Q: A methionine on a strand of the target lies where the nanobody's CDR3 loop meets it. The target is large ribosomal subunit protein bL21 from Mycoplasma, possibly just one domain.

The target sequence is MIAYFCLAGKQYMAKVGDVLENCPHIKGEVGEKVISNEVMGIDTSLACDMNTPYLVGATVELRIVKQGKAKKLRVVKFISQKRHKRWKGHRTMYTNLEVLGIHWSK

The starting nanobody is QVQLQESGGGLVQAGGSLRLSCAASGTIDNINIMGWYRQAPGKERELVASILSDGRTGYADSVKGRFTISRDNAKNTVYLQMNSLKPEDTAVYYCAVNRLAPGSRHELEDYWGQGTQVTVSS

Predicted structure:
């Protein structure tokens, strides 16, 4: 069973037990559940009630399995006719999510 | 990058039929879902029909029994056969596809056609 769903501004296809790596950061503790109600399709059934972009009553349940930071990025800027070097350490936060369940109550 | 070309729209009398076609080209590997959407004036875009790469289909309730979606995987083309057309079917019809993002096993990208007008006169 494969779900097609949106989470945090991105679209995914996944089955129960899959781990989605490097997702956009989602606030929460490792072990915390995350629910998507923006389910576009389920592989064993296409929505027959597709008057919206999402299946009514369908959800994907996930769990945070890691909170991490990407590699440090270094940014050098030149401003006007005078050059300024400014080092700025920035690490994009990301979340790894495990698919726990695919549910459709219709 | 995927490019979609719709064809087959036009003007038809109520009770008539039209067949829409949409050919996908470009980087067309890993297309999993192809579908048709429509947008009537002053309304939000709605899903009409969808088809998976294995041939499974889904339809909006408003078109069940009248519309048939099919696909030719060898040509990467999706079709929408529209029978018993009604004035409320008047809309711009858009082809859309989902594919896996390059190098990803889970992330999807959407691509959309420019749309083709279908007008059903009473």
């Amino acid at each position: 069973m494969i779900a097609y769903f949106c989470l945090a501004g991105k679209q995914y296809m996944a089955k129960v037990g899959d781990v989605l790596e490097n997702c956009p950061h989602i606030k929460g503790e490792v072990g915390e559940k995350v629910i998507s109600n923006e389910v576009m399709g389920i592989d064993t059934s296409l929505a027959c009630d597709m008057n919206t972009p999402y299946l009514v009553g369908a959800t994907v349940e996930l769990r945070i399995v890691k909170q991490g930071k990407a590699k440090k990025l270094r940014v050098v800027k030149f401003i006007s006719q005078k050059r300024h070097k400014r080092w700025k350490g920035h690490r994009t936060m990301y979340t790894n999510l495990e698919v726990l369940g695919i549910h459709w109550s219709k | 990058q995927v490019q979609l070309q719709e064809s087959g729209g036009g003007l038809v009398q109520a009770g008539g039929s039209l067949r829409l076609s949409c050919a996908a080209s470009g980087t067309i590997d890993n297309i999993n879902i192809m579908g048709w959407y429509r947008q009537a004036p002053g309304k939000e875009r709605e899903l009409v029909a969808s088809i998976l790469s294995d041939g499974r289909t889904g339809y909006a309730d408003s078109v069940k029994g009248r519309f048939t979606i099919s696909r030719d995987n060898a040509k990467n083309t999706v079709y929408l056969q529209m029978n018993s057309l009604k004035p409320e079917d008047t809309a711009v019809y858009y082809c859309a596809v989902n594919r896996l993002a390059p190098g990803s096993r889970h992330e999807l990208e959407d691509y959309w056609g420019q749309g083709t007008q279908v007008t059903v006169s009473s």

How should I read the comparisons?

A: All structures, and all verdicts on whether binding rises, falls or holds, are computed rather than measured. Each round alters the reference, meaning the best nanobody so far. Numbering runs sequentially along each chain, with no antibody scheme.

Q: What comes of Tyr59Glu in CDR2, where the tyrosine grazes target Cys48 and Met50?

A: Predicted binding is essentially unchanged, so the reference stays. The glutamate finds no lasting partner, which suggests that those faint contacts contribute little.

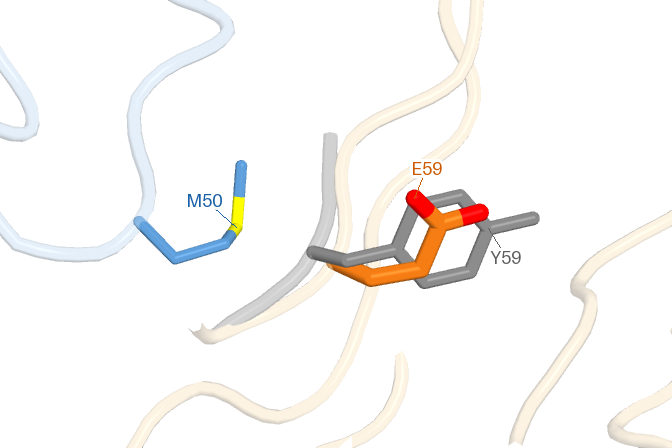
Tyr59Glu near target Met50, with the old binder laid onto the new pose, the old side chain gray, the new one orange and target residues blue. Each close-up shows one of several predicted models, with close polar atoms joined by dashes; the text follows the consensus of the predictions, so the two can differ.

Q: In CDR3, Asn98 only brushes target Gln11. What does Asn98Tyr do?

A: Predicted affinity increases, and this becomes the reference. The tyrosine lightly touches target Met40 and Leu46, and the pose shifts. Binder Tyr37 and Ser50 gain hydrogen bonds to the backbone of target Ala47 and Thr44, respectively, while binder Leu52 settles against Thr44. The benefit may come more from this reseating than from the ring's own contacts.

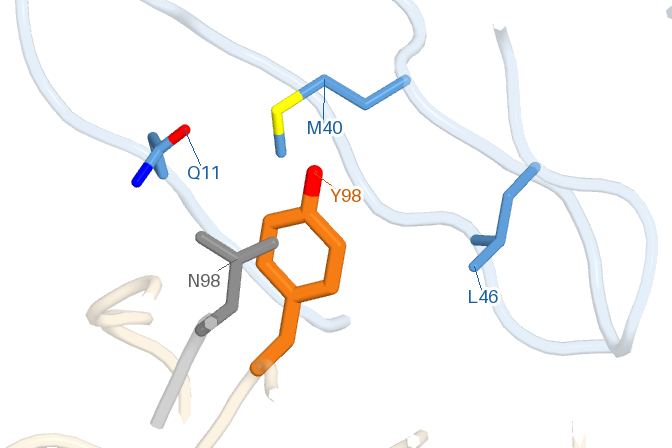
Asn98Tyr with target Gln11, Met40 and Leu46.

Q: His106 in CDR3 pairs backbones with target Met13, lies against Ala14, Asp18 and Leu20, and hydrogen-bonds to Asp18. How does His106Leu fare?

A: It is predicted to be severely damaging and is dropped. No reliable pose emerges, so its contacts cannot be read. Possibly a branched side chain fits poorly where a flat ring lay.

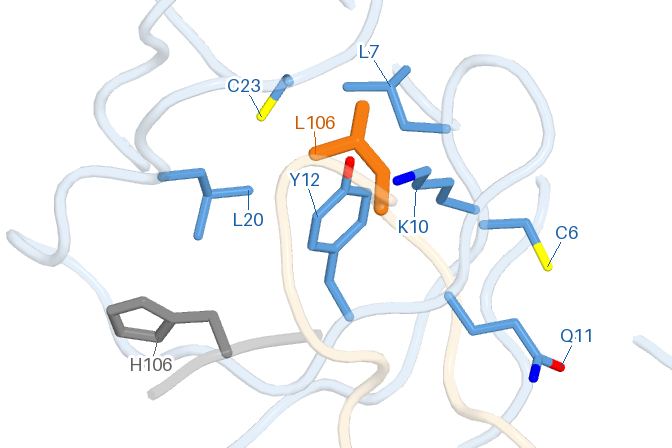
His106Leu laid onto the earlier design's pose, near target residues including Gln11, Tyr12 and Leu20.

Q: Arg56 in CDR2 forms a salt bridge with target Asp43. What about Arg56Phe?

A: The variant is predicted to bind worse and is set aside. Phenylalanine makes no stable contact, and binder Tyr37 loses its hydrogen bond. Despite some new packing elsewhere, an uncharged ring apparently cannot replace the charge pair.

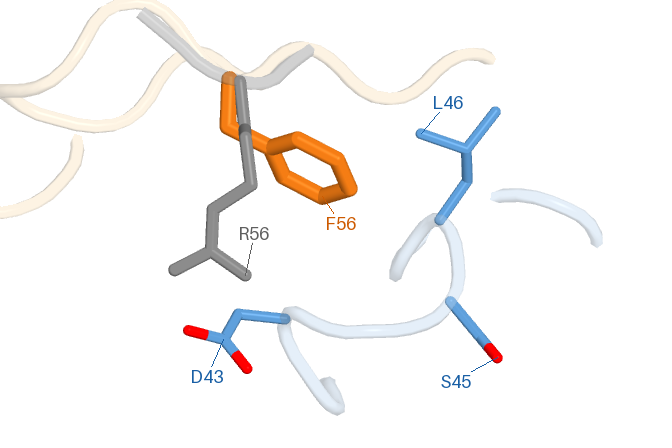
Arg56Phe near target Asp43, Ser45 and Leu46, with the old binder laid onto the new pose.

Q: Ile33 in CDR1 rests against target Tyr4 and Leu46. What follows from Ile33Val?

A: This is predicted to be helpful and is carried forward. Valine keeps both contacts, and binder Tyr98 sits more firmly against target Leu46. Removing one carbon may let the surfaces fit more closely.

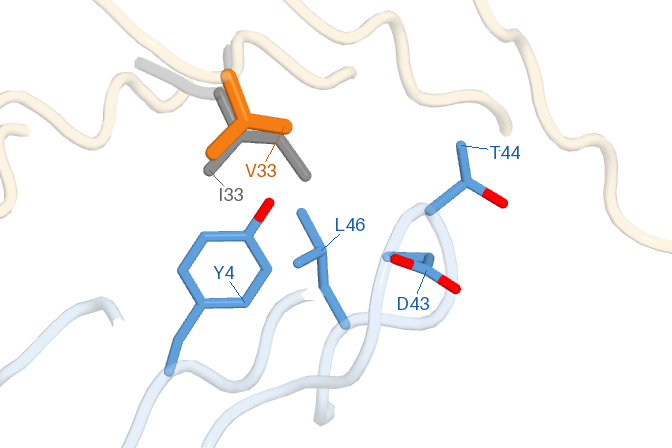
Ile33Val with target Tyr4, Asp43, Thr44 and Leu46.

Q: And Leu52Lys, where the CDR2 leucine leans on target Asp43 and Thr44?

A: It is predicted to be tolerated, without a gain, so leucine stays. Lysine forms a salt bridge with target Asp43 and a hydrogen bond to Tyr4. However, the pose shifts and binder Tyr37 and Ser50 lose their hydrogen bonds, so gains and losses probably cancel.

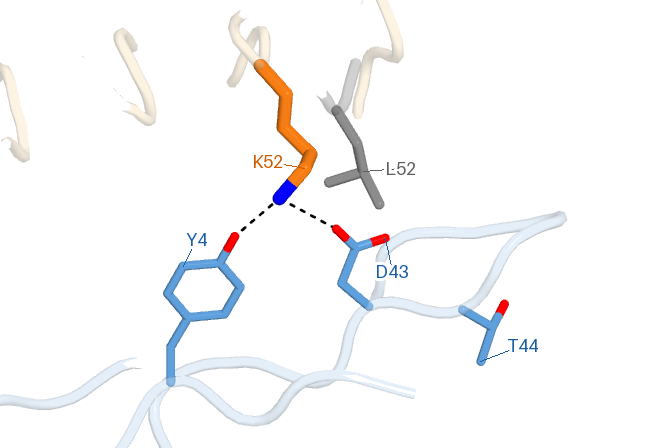
Leu52Lys with target Tyr4, Asp43 and Thr44.

Q: Leu108 in CDR3 contacts target Tyr4, Gln11, Tyr12 and Met13, and its backbone hydrogen-bonds to Gln11. What does Leu108Ile change?

A: Predicted binding is improved, making this the reference. Isoleucine keeps the same neighbors and the backbone pairing, while binder Tyr98 trades target Leu46 for Met40. The contacts leave the gain largely unexplained, though isoleucine's preference for extended backbones may suit pairing with a strand.

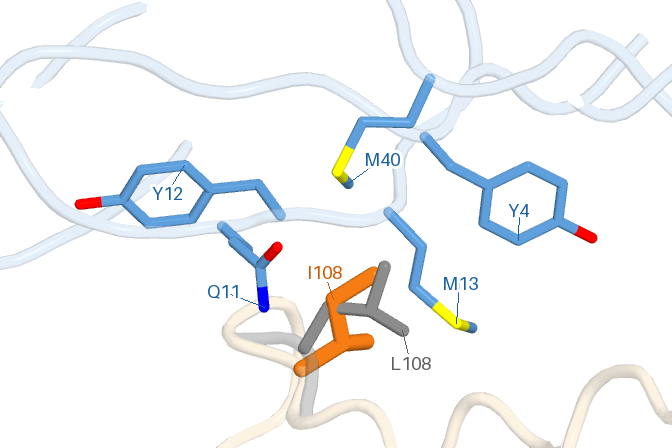
Leu108Ile with target Tyr4, Gln11, Tyr12, Met13 and Met40.

Q: Suppose Arg56Gly and Gly58Tyr come together in CDR2. The arginine pairs with target Asp43, and Gly58 skims Thr44.

A: Predicted affinity decreases sharply, and neither is kept. Tyr58 lies against target Thr44, but the salt bridge disappears, and binder Ser50 and Tyr98 lose packing against target Thr44 and Met40, respectively. This round alone cannot divide the blame.

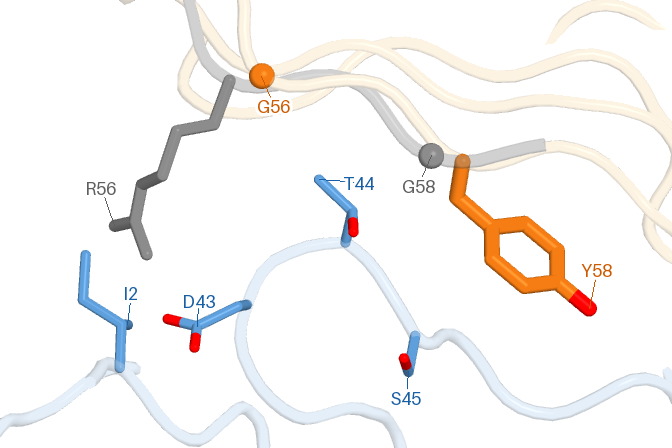
Arg56Gly and Gly58Tyr with target Ile2, Asp43, Thr44 and Ser45.

Q: Thr57 in CDR2 has only a glancing contact with target Thr44. Does Thr57Ala matter?

A: It is predicted to be harmless, and the reference stands. Alanine touches that residue just as faintly, so this side chain seems peripheral.

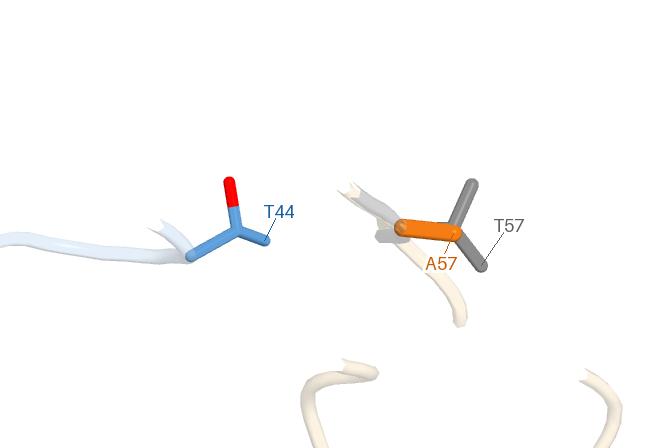
Thr57Ala beside target Thr44.

Q: Val33 now sits against target Tyr4. How does Val33Phe compare?

A: It is predicted to be harmful, so valine remains. The ring meets target Leu46 instead of Tyr4, and binder Ser50 and Tyr98 lose packing. The space is probably too tight for it.

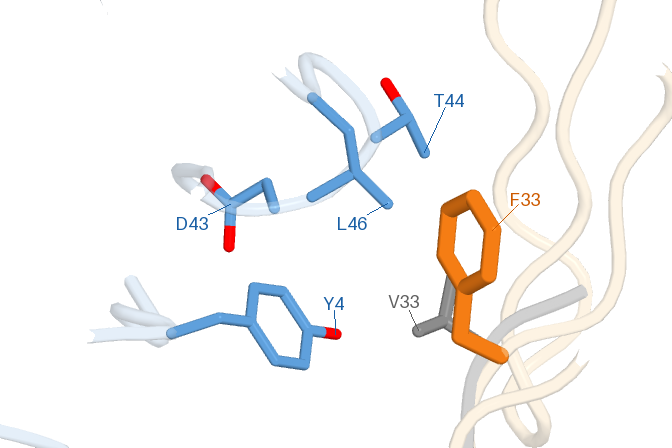
Val33Phe with target Tyr4, Asp43, Thr44 and Leu46.

Q: What about Arg56Gly alone, replacing the partner of target Asp43?

A: Predicted binding is reduced, and arginine stays. Glycine merely grazes target Thr44, again pointing to the salt bridge's value. The decline is smaller than with Gly58Tyr included, so that tyrosine likely adds harm of its own in the pair.

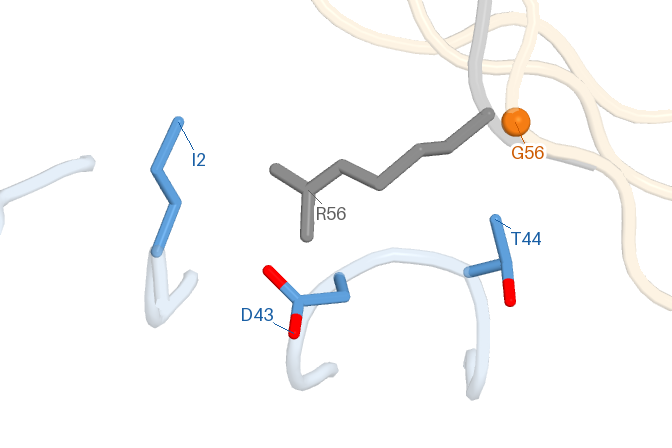
Arg56Gly with target Ile2, Asp43 and Thr44.

Q: Take Asn32Gln with Ile108Trp. Asn32 in CDR1 touches target Met13, while Ile108 contacts Tyr4 and the strand from Gln11 to Met13.

A: The pair is predicted to bind far worse and is discarded. Gln32 still touches target Met13. Trp108 keeps the old contacts, reaches Met40 and hydrogen-bonds to the Tyr12 backbone, but binder Asp110 loses its hydrogen bond to target Gln11, and binder Ser50 and Tyr98 lose their earlier packing. Crowding by tryptophan is plausible, although neither substitution is isolated.

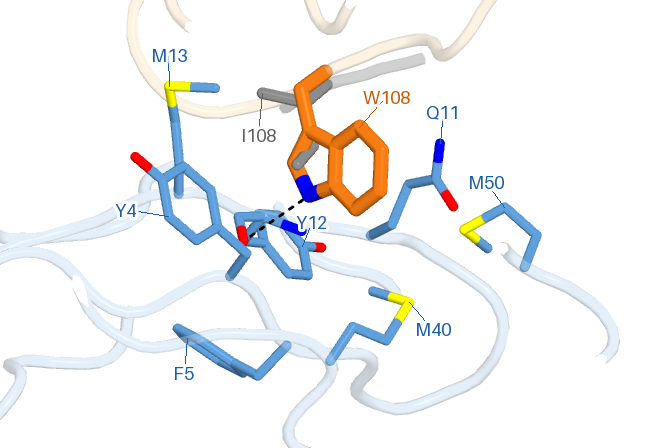
Ile108Trp among target residues including Tyr4, Gln11, Tyr12, Met13 and Met40.

Q: His106 bonds to the backbone of target Met13 and rests on Asp18 and Leu20. What happens with His106Phe?

A: Predicted affinity holds about level, and histidine is retained. Phenylalanine preserves the backbone pairing and the packing. Given the leucine result, a flat aromatic ring seems to matter more than histidine's polar atoms.

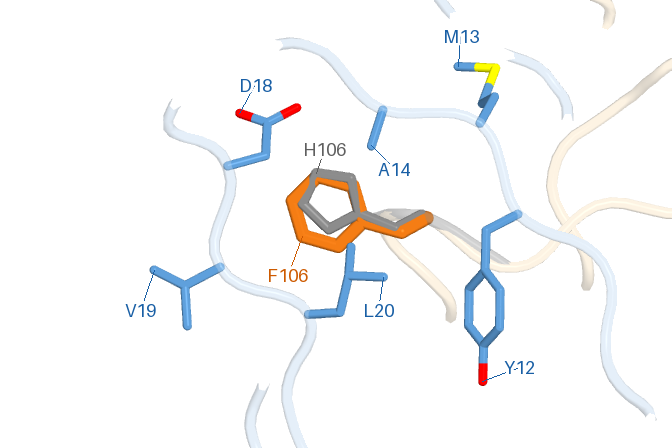
His106Phe with target residues including Met13, Asp18 and Leu20.

Q: Ser50 in CDR2 nestles against target Thr44 and hydrogen-bonds to its backbone. What is the effect of Ser50Gly?

A: Predicted binding is greatly reduced, so serine stays. Glycine hardly reaches Thr44, and binder Tyr98 loses contact with target Met40. The hydroxyl probably anchors this target loop, and glycine may also loosen the binder's backbone.

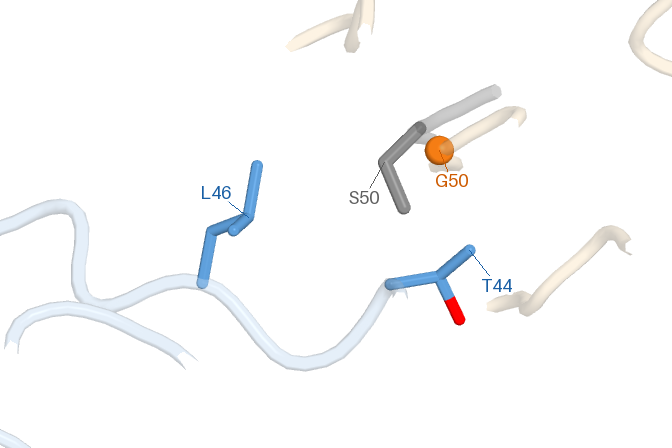
Ser50Gly with target Thr44 and Leu46.

Q: And Asn32Ile, where the asparagine lies against target Met13?

A: The substitution is predicted to be tolerated but is not adopted. Isoleucine keeps that contact and adds target Tyr4, yet the extra nonpolar contact brings no evident benefit.

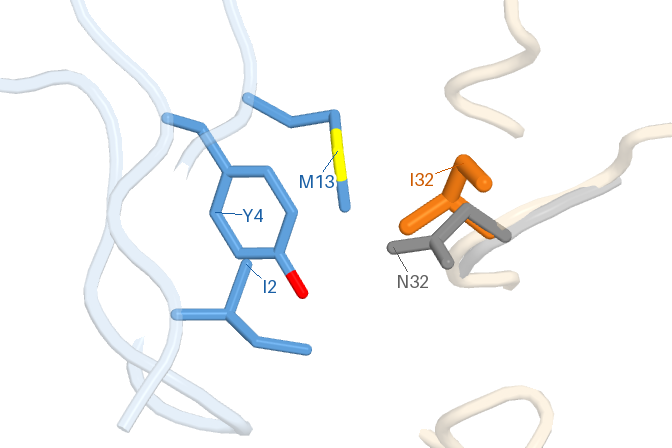
Asn32Ile with target Ile2, Tyr4 and Met13.

Q: How does Ser50Thr do, given serine's hydrogen bond to target Thr44?

A: Predicted binding is about unchanged, as is the reference. Threonine retains the bond and also touches target Leu46. Set beside glycine, this supports the hydroxyl as the important feature.

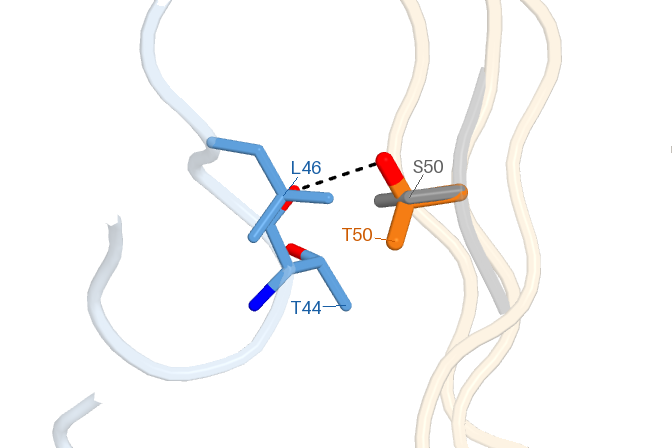
Ser50Thr with target Thr44 and Leu46.

Q: Consider Asn32Val with Gly35Tyr in CDR1. Asn32 touches target Met13, and Gly35 has no regular partner.

A: Together they are predicted to be advantageous, and both enter the reference. Val32 stays against target Met13, while Tyr35 reaches Leu46. Binder framework residues Arg45 and Leu47 gain contacts with target Cys48 and Ser45, respectively, and binder Ile108 adds a backbone hydrogen bond to target Gln11. The tyrosine may fill a gap, but neither substitution can be credited alone.

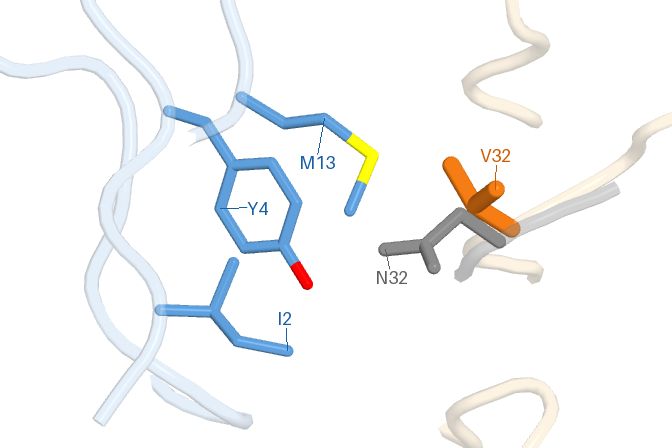
Asn32Val with target Ile2, Tyr4 and Met13.

Q: With Val33 still against target Tyr4, what does Val33Met do?

A: Predicted affinity decreases, and valine is kept. Methionine touches both target Tyr4 and Leu46, but binder Ile108 loses its added hydrogen bond. Like isoleucine and phenylalanine, it is probably larger than this spot prefers.

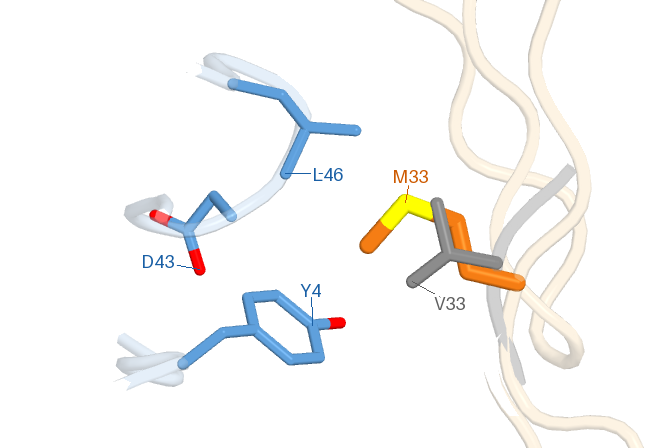
Val33Met with target Tyr4, Asp43 and Leu46.

Q: Which design is best overall?

A: The one carrying Asn32Val, Ile33Val, Gly35Tyr, Asn98Tyr and Leu108Ile. It is predicted to bind far better than the start, with a confidently modelled interface.

Its sequence is QVQLQESGGGLVQAGGSLRLSCAASGTIDNIVVMYWYRQAPGKERELVASILSDGRTGYADSVKGRFTISRDNAKNTVYLQMNSLKPEDTAVYYCAVYRLAPGSRHEIEDYWGQGTQVTVSS

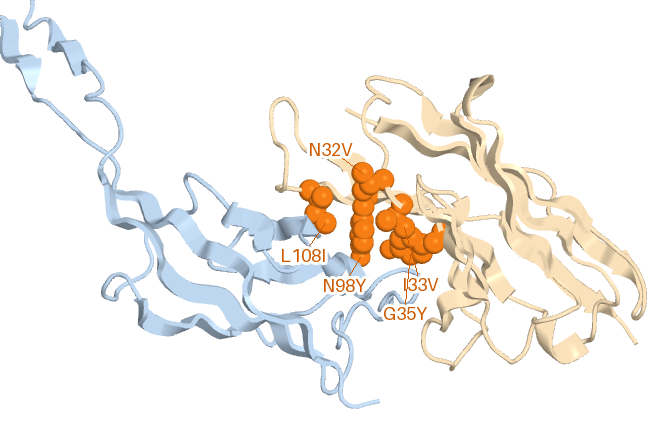
The final complex, with the target pale blue, the binder pale orange and side chains that differ from the start as orange spheres.

Q: What does this target want from a binder?

A: Along the target strand from Lys10 to Met13, the predictions favor backbone pairing through binder positions 106 and 108, with an aromatic ring at 106 and isoleucine at 108. Binder Glu107 and Asp110 supply polar contacts to target Lys10 and Gln11, though neither is varied here.

Around target Tyr4, Met40 and Leu46, they favor a compact valine at binder position 33 and tyrosine at 98, along with Tyr35 and Val32 as a pair. At the target's Asp43 and Thr44, they favor arginine at binder position 56 and a small hydroxyl side chain at 50. Binder positions 57 and 59 appear permissive.

The predictions argue against leucine at 106, larger residues at 33, losing the charge at 56 or the hydroxyl at 50, and the combinations containing Tyr58 or Trp108. Extra contacts are a poor guide when they come at the expense of existing ones.